# Designing a minibinder against a bacterial SCP2 domain-containing protein

Target, a bacterial SCP2 domain-containing protein: MTPDVIDTLITELGKSFKKGVFSAQATFYFQMGSHGATATVDGESSAFERGKTVESPDCTCQTSEEMFRKIWFEGYRPGLLDFIGGKIKTNNPLMLQQFLQAFGK

Starting binder, 85 residues: SKKEMEKAFKEALKFLEENPEYLSKEDIKALENLRKKPRLSKKDIQKVANMLSKAAKLAKKKGDKKMQKVVYILQLYIIYKILAQ

A model of the two together, with the target as the first chain:
Amino acid sequence: MTPDVIDTLITELGKSFKKGVFSAQATFYFQMGSHGATATVDGESSAFERGKTVESPDCTCQTSEEMFRKIWFEGYRPGLLDFIGGKIKTNNPLMLQQFLQAFGK
Amino acid sequence: SKKEMEKAFKEALKFLEENPEYLSKEDIKALENLRKKPRLSKKDIQKVANMLSKAAKLAKKKGDKKMQKVVYILQLYIIYKILAQ
Repeated sequence: MTPDVIDTLITELGKSFKKGVFSAQATFYFQMGSHGATATVDGESSAFERGKTVESPDCTCQTSEEMFRKIWFEGYRPGLLDFIGGKIKTNNPLMLQQFLQAFGK
Repeated sequence: SKKEMEKAFKEALKFLEENPEYLSKEDIKALENLRKKPRLSKKDIQKVANMLSKAAKLAKKKGDKKMQKVVYILQLYIIYKILAQ
């Protein structure tokens, strides 16, 4: 059985966090099919938790599990059409872009 | 296309100028200056992301769906600039 996407996220993304991309605390909720994860980042650190652990995250992101894996684990760089066409649904696409930058994407 | 993105940016800024509770005149000027820069620094991106996130949160709090779309367009414009460099 392949590892859970959330377990993979927690293991892989925690290793690559770049300090200084965020100047203040920011909270993210990622929904990938039936799975969800909450990320809390600031200028120094990142933390990931399974599920929705923040009532009002600054940024929400909804993608298929396939799209999420492409972006974070397979080197796919989202284009503008992914946002416009709805493959990546988010309330804050620039904040999501900063998140990608913070993790080397 | 570049032409369409530049038009969308100008229309979005005009709307912000007409609705000054979301961004100050200084912030709007900063956005126009960023449009003119050939390359956005890490700090440029940080600053614009913070100001647009605050505008987006206020628009959502007020139920202002038009401004929510305007801020979304501005965020896409900045992503366009980032991807182009």

The site on the target includes the helical residues Leu80, Phe83, Pro93, Leu94, Gln97 and Gln98, with nearby loops carrying Gly20, Val21, Asp58 and Asn92. The binder meets it mainly through its third and fourth helices.

All structures and binding effects here are computed, and none has been measured. Each variant makes one edit to the incumbent, the best design so far, and is compared with it.

## 1. Ile79 to Val

Binder Ile79, in helix 4, touches the target's Leu80, Phe83, Pro93, Leu94 and Gln97. What does removing one carbon do?

The modelled interaction gets stronger, and this variant becomes the incumbent. Val79 keeps Pro93 and Leu94, while binder Ala49 loses target Gln98. Since the gain comes with less contact, isoleucine may be slightly too large here.

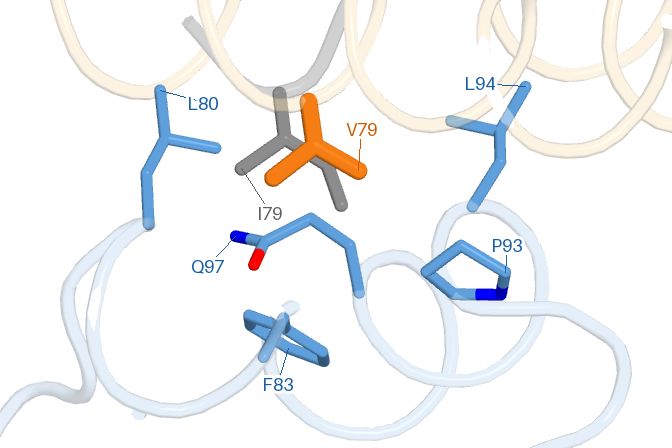
Ile79 to Val beside target Leu80, Phe83, Pro93, Leu94 and Gln97, with the old side chain gray, the new one orange and target residues blue. Dashes in these pictures mark polar contacts in a single prediction; some don't hold up in repeat predictions, and the text doesn't count them.

## 2. Tyr72 to Phe

Binder Tyr72, in helix 4, rests on target Pro93. Does its hydroxyl matter?

The predicted effect is neutral, so the incumbent stays. Phe72 rests on Pro93 too, suggesting that the ring supplies the contact.

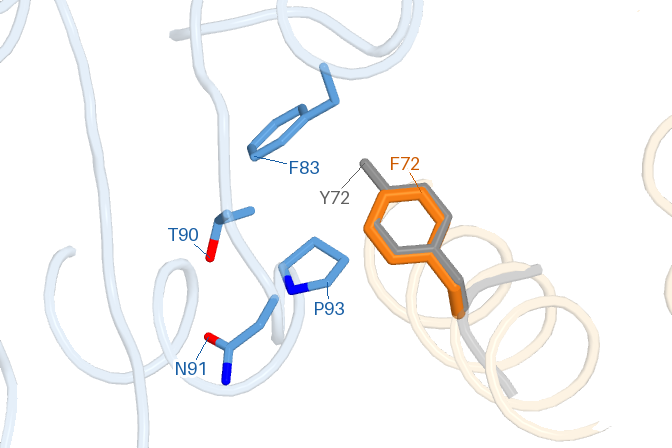
Tyr72 to Phe near target Phe83, Thr90, Asn91 and Pro93.

## 3. Gln46 to Ile

Binder Gln46, in helix 3, lies against target Val21 and hydrogen-bonds to the backbone of Gly20 and Val21. How does a nonpolar replacement fare?

The calculation disfavors it. Ile46 only grazes target Leu94, and the binder shifts. Its Val79 reaches target Gln97, but its Lys57 and Gln75 let go of target Asp58 and Asn92, respectively. The glutamine's hydrogen bonds probably help hold the binder in position.

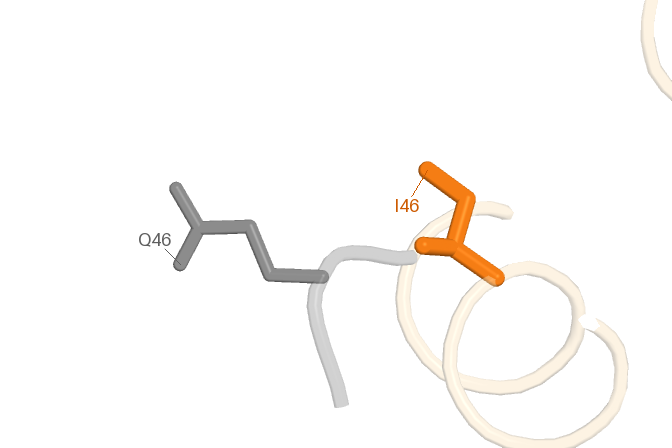
Gln46 to Ile, with the old binder laid onto the new pose and no target residue close enough to draw.

## 4. Lys42 to Glu

Binder Lys42, in helix 3, leans on target Val21. What follows from reversing its charge?

The modelled interaction is essentially unchanged, and the edit is dropped. Glu42 trades Val21 for a salt bridge with target Lys18. Water competes for exposed charges, which may limit what such a bridge is worth.

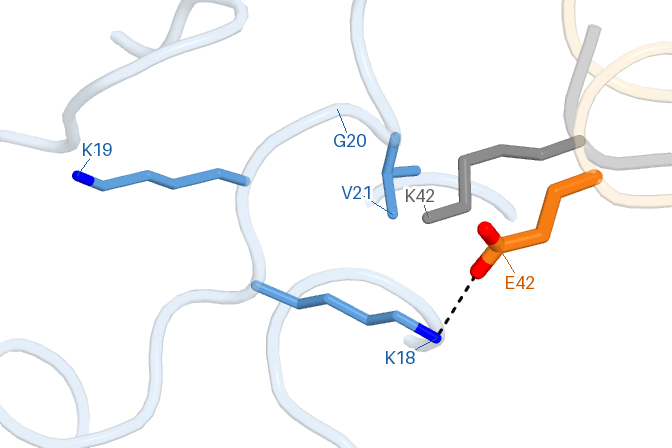
Lys42 to Glu near target Lys18, Lys19, Gly20 and Val21.

## 5. Leu52 to Ile

Binder Leu52, in helix 3, only brushes target Leu94. Does switching to its isomer make a difference?

The predicted effect is strongly negative. Ile52 still brushes Leu94, but neighboring binder Ser53 loses its hydrogen bond to target Asn92. Branching closer to the backbone may disturb the helix, though the contacts hardly explain so large a loss.

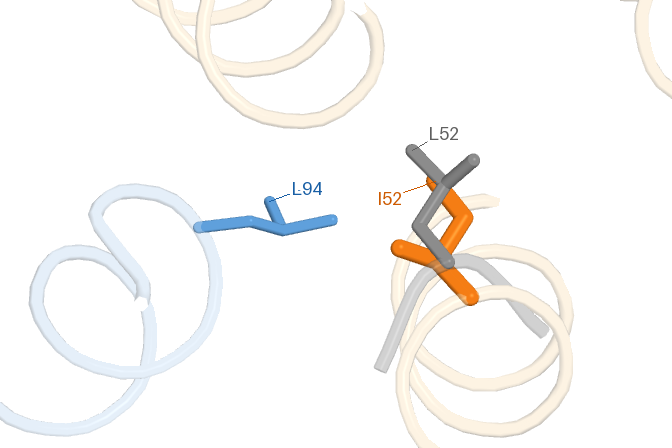
Leu52 to Ile beside target Leu94.

## 6. Leu83 to Arg

Binder Leu83, in helix 4, sits against target Gly79. What does a long, positive side chain do here?

The calculation has no real preference, and leucine stays. Arg83 hydrogen-bonds to target Gln97, which binder Val79 now touches too, but it also approaches the like charge of target Arg77. Gain and repulsion may cancel.

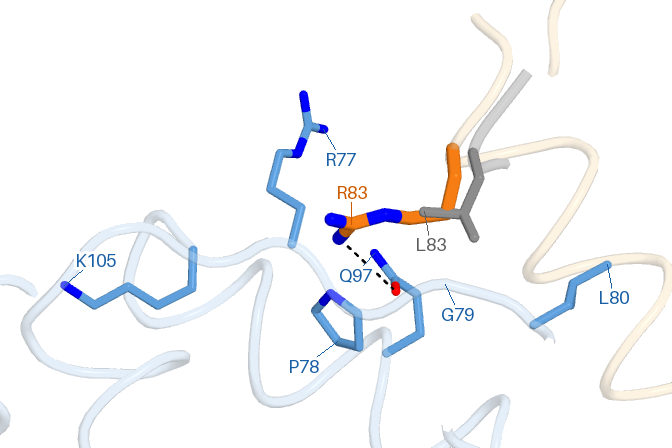
Leu83 to Arg near target Arg77, Pro78, Gly79, Leu80, Gln97 and Lys105.

## 7. Ile45 to His

In the incumbent, Ile45 of helix 3 lies against target Gln98. How does a polar ring compare?

The modelled interaction gets much weaker. His45 makes only glancing contact with Gln98. The flat, more polar ring probably cannot fill the space as isoleucine does.

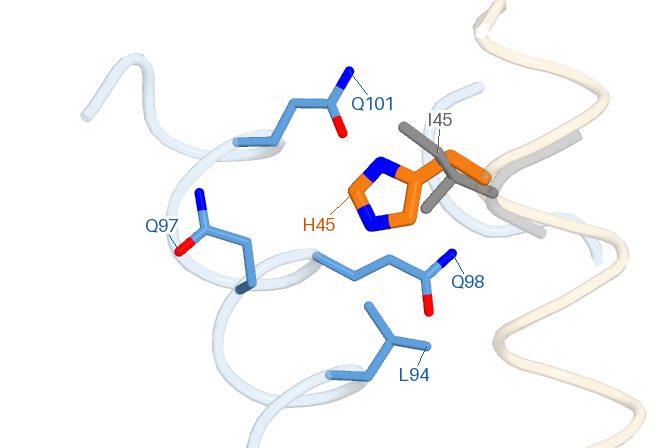
Ile45 to His near target Leu94, Gln97, Gln98 and Gln101.

## 8. Lys42 to Trp

What if binder Lys42, lying on target Val21, becomes a large aromatic residue?

Predicted binding stays about level, and the incumbent stands. Trp42 touches target Val21 and Gln101, and binder Ala49 regains target Gln98. The added contact may be offset by the cost of accommodating so bulky a ring.

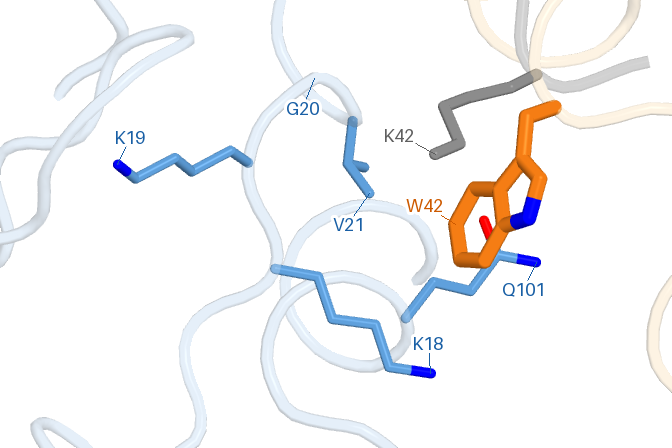
Lys42 to Trp near target Lys18, Lys19, Gly20, Val21 and Gln101.

## 9. Val79 to Leu

Binder Val79 nestles against target Pro93 and Leu94. What happens with a longer side chain that branches farther out?

The edit is computed to be highly unfavorable. Leu79 meets target Phe83 and Gln97 instead, while binder Ala49 picks up target Gln98. Leucine's shape seems to carry it away from the surface that valine fits.

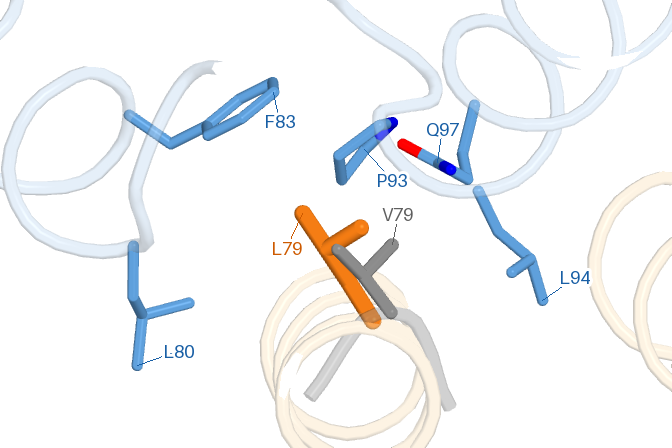
Val79 to Leu among target Leu80, Phe83, Pro93, Leu94 and Gln97.

## 10. Leu76 to Asn

Binder Leu76, in helix 4, contacts the target's Leu80, Phe83 and Pro93. How does an amide of similar size fare?

The calculation strongly disfavors it and cannot place the binder reliably, so new contacts are unknown. Burying an amide against this oily patch would probably cost its hydrogen bonds to water with nothing in return.

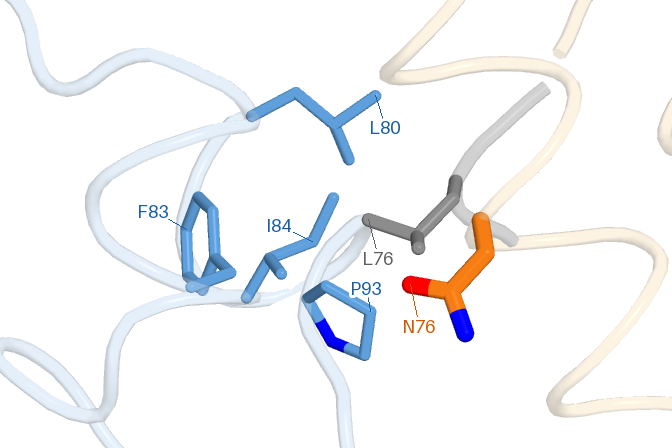
Leu76 to Asn near target Leu80, Phe83, Ile84 and Pro93.

## 11. Gln75 to Arg

Binder Gln75, in helix 4, hydrogen-bonds to target Asn92 and fits against Asn92, Pro93 and Leu94. What does a longer, charged donor do?

The predicted effect is large and negative. Arg75 keeps those contacts, but binder Ser53 loses its hydrogen bond to Asn92, and binder Lys57 its salt bridge to target Asp58. Arginine's bulk or charge may unsettle these neighbors.

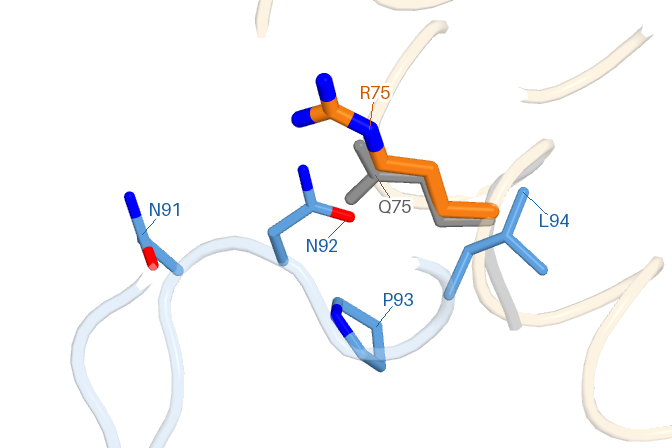
Gln75 to Arg beside target Asn91, Asn92, Pro93 and Leu94.

## 12. Gln75 to Glu

Glutamate has nearly the shape of binder Gln75. How does it fare against target Asn92, Pro93 and Leu94?

The modelled interaction weakens sharply, and the binder's placement becomes too uncertain to read contacts. Glutamate adds a charge and cannot donate a side-chain hydrogen bond. Together with the arginine result, this suggests a snug spot suited to a neutral amide.

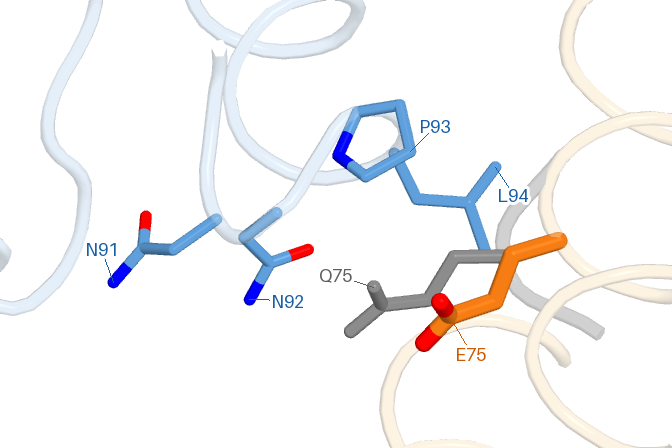
Gln75 to Glu beside target Asn91, Asn92, Pro93 and Leu94.

## 13. Ala49 to Pro

Binder Ala49, in helix 3, touches target Leu94. What is the effect of proline's rigid ring?

It is computed to be unfavorable. Pro49 touches target Leu94 and Gln98, and binder Val48 and Lys57 gain contact with target Leu94 and Asp58, respectively. However, binder Gln46 loses its hydrogen bond to target Val21. Proline lacks a backbone NH and probably distorts the helix.

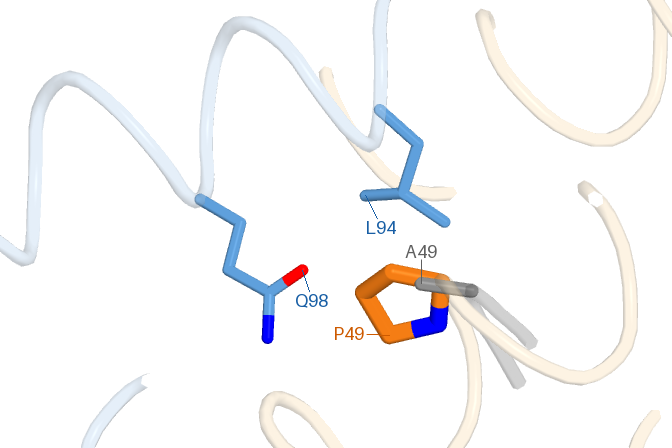
Ala49 to Pro beside target Leu94 and Gln98.

## 14. Val79 to Met

What if binder Val79, against target Pro93 and Leu94, becomes a flexible, unbranched chain?

The modelled interaction gets weaker. Met79 keeps Pro93 and reaches target Phe83 and Gln97 but leaves Leu94. Binder Val48 and Ala49 gain target Leu94 and Gln98, respectively. Methionine is probably too long, though its flexibility may explain why it costs less than leucine.

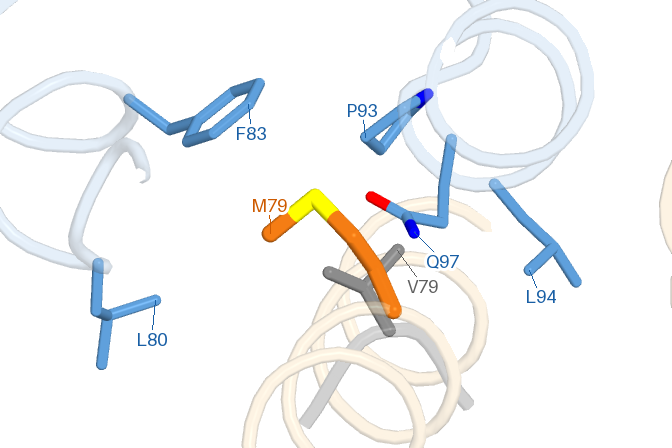
Val79 to Met among target Leu80, Phe83, Pro93, Leu94 and Gln97.

## 15. Val79 to Phe

How does an aromatic ring compare with binder Val79 on target Pro93 and Leu94?

Predicted binding falls steeply. Phe79 spreads across the target's Pro78, Phe83, Pro93, Gln97 and Leu100 but misses Leu94. Binder Val48 reaches Leu94, and binder Tyr80 touches Pro78 and hydrogen-bonds to its backbone. The ring probably crowds the interface, so broader contact does not mean a better fit.

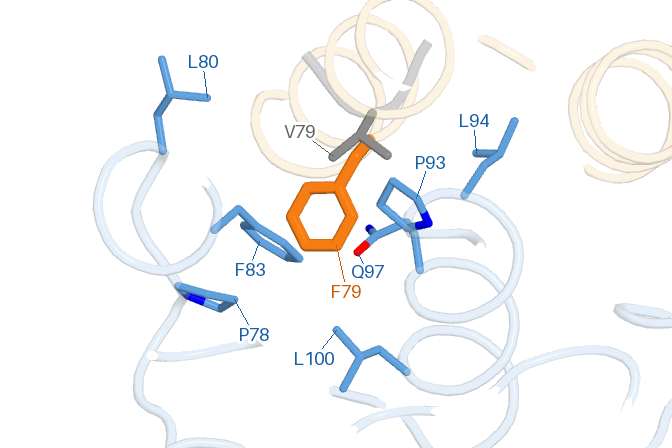
Val79 to Phe among target Pro78, Leu80, Phe83, Pro93, Leu94, Gln97 and Leu100.

## 16. Lys42 to Leu

Binder Lys42 still leans on target Val21. What does a medium-sized aliphatic residue do there?

The calculation favors it, and this variant, carrying Val79 and Leu42, becomes the incumbent. Leu42 touches the same Val21, so the contacts alone do not explain the gain. Leucine may cover that nonpolar side chain without the charge of lysine or glutamate, or the bulk of tryptophan.

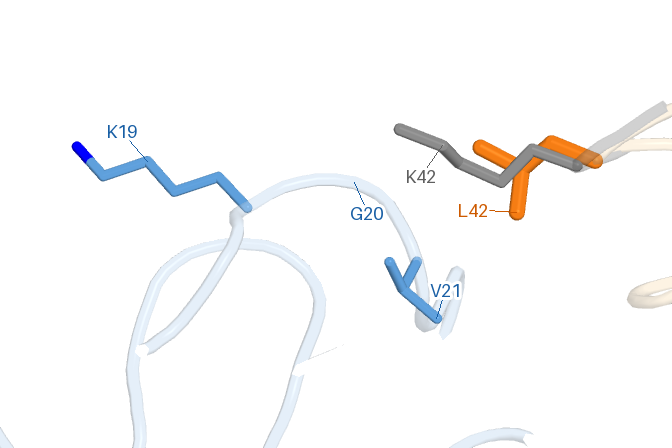
Lys42 to Leu near target Lys19, Gly20 and Val21.

## 17. Val79 to Thr

Threonine resembles binder Val79, with a hydroxyl replacing one methyl. How does it fare where valine meets target Pro93 and Leu94?

The predicted effect is negative, so valine stays. Thr79 leaves both for target Gln97, which binder Leu83 also reaches, and binder Tyr80 loses target Leu80. Small size is apparently not enough without nonpolar character.

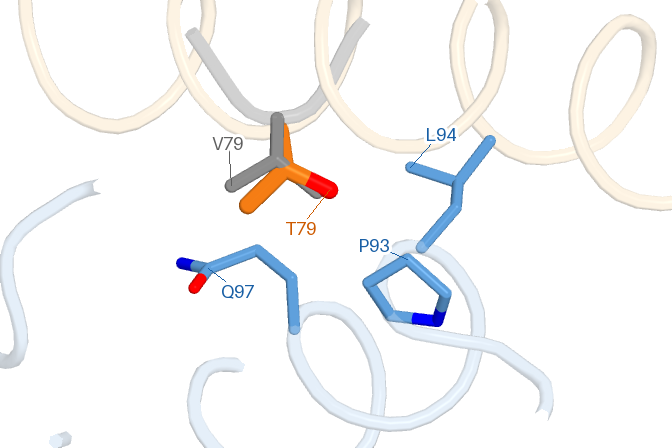
Val79 to Thr near target Pro93, Leu94 and Gln97.

## 18. Tyr72 to Glu

Binder Tyr72 rests on target Pro93. What happens when an acid replaces the ring?

The edit is computed to be very unfavorable, and no dependable binding arrangement emerges. Since phenylalanine is tolerated, the likely causes are losing the ring and placing a charge beside a nonpolar surface.

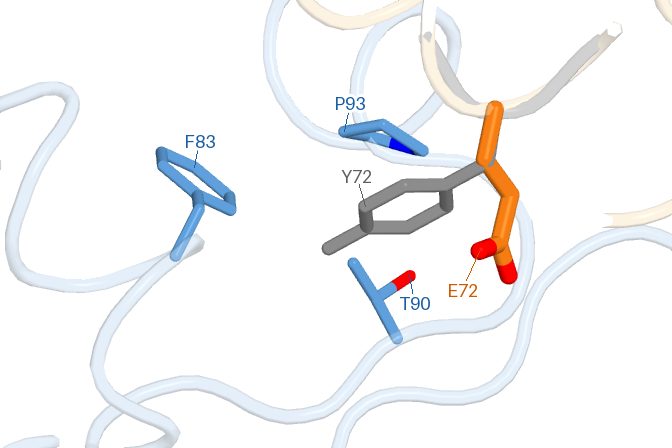
Tyr72 to Glu near target Phe83, Thr90 and Pro93, with the variant laid onto the earlier design's pose.

## What this target wants from a binder

The best design is variant 16, combining Ile79 to Val with Lys42 to Leu. Its modelled interaction is much stronger than that of the starting binder, and its interface is predicted with confidence.

Final binder: SKKEMEKAFKEALKFLEENPEYLSKEDIKALENLRKKPRLSLKDIQKVANMLSKAAKLAKKKGDKKMQKVVYILQLYIVYKILAQ

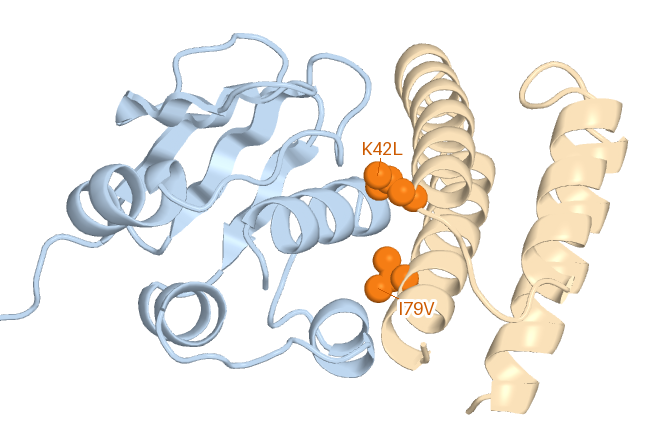
The final complex, with the target pale blue, the binder pale orange and side chains that differ from the start as orange spheres.

The predictions favor a closely fitted nonpolar center over the target's Leu80, Phe83, Pro93 and Leu94. On binder helix 4, that means an aromatic ring at 72, leucine at 76 and the small, nonpolar valine at 79. On helix 3, they favor keeping Ile45, Ala49 and Leu52, with leucine at 42 against target Val21.

Around this center, they favor neutral amides: binder Gln46 for the backbone of target Gly20 and Val21, and binder Gln75 for target Asn92. The hydrogen bond from binder Ser53 to Asn92 and the salt bridge from binder Lys57 to target Asp58 also look worth preserving, though neither residue is edited directly.

In the binder, the calculations argue against either charge at 75, an acid at 72, polar replacements at 45, 76 or 79, anything larger than valine at 79, isoleucine at 46 or 52, and proline at 49. Positions 42 and 83 are more tolerant, but a new salt bridge or hydrogen bond there brings no predicted gain.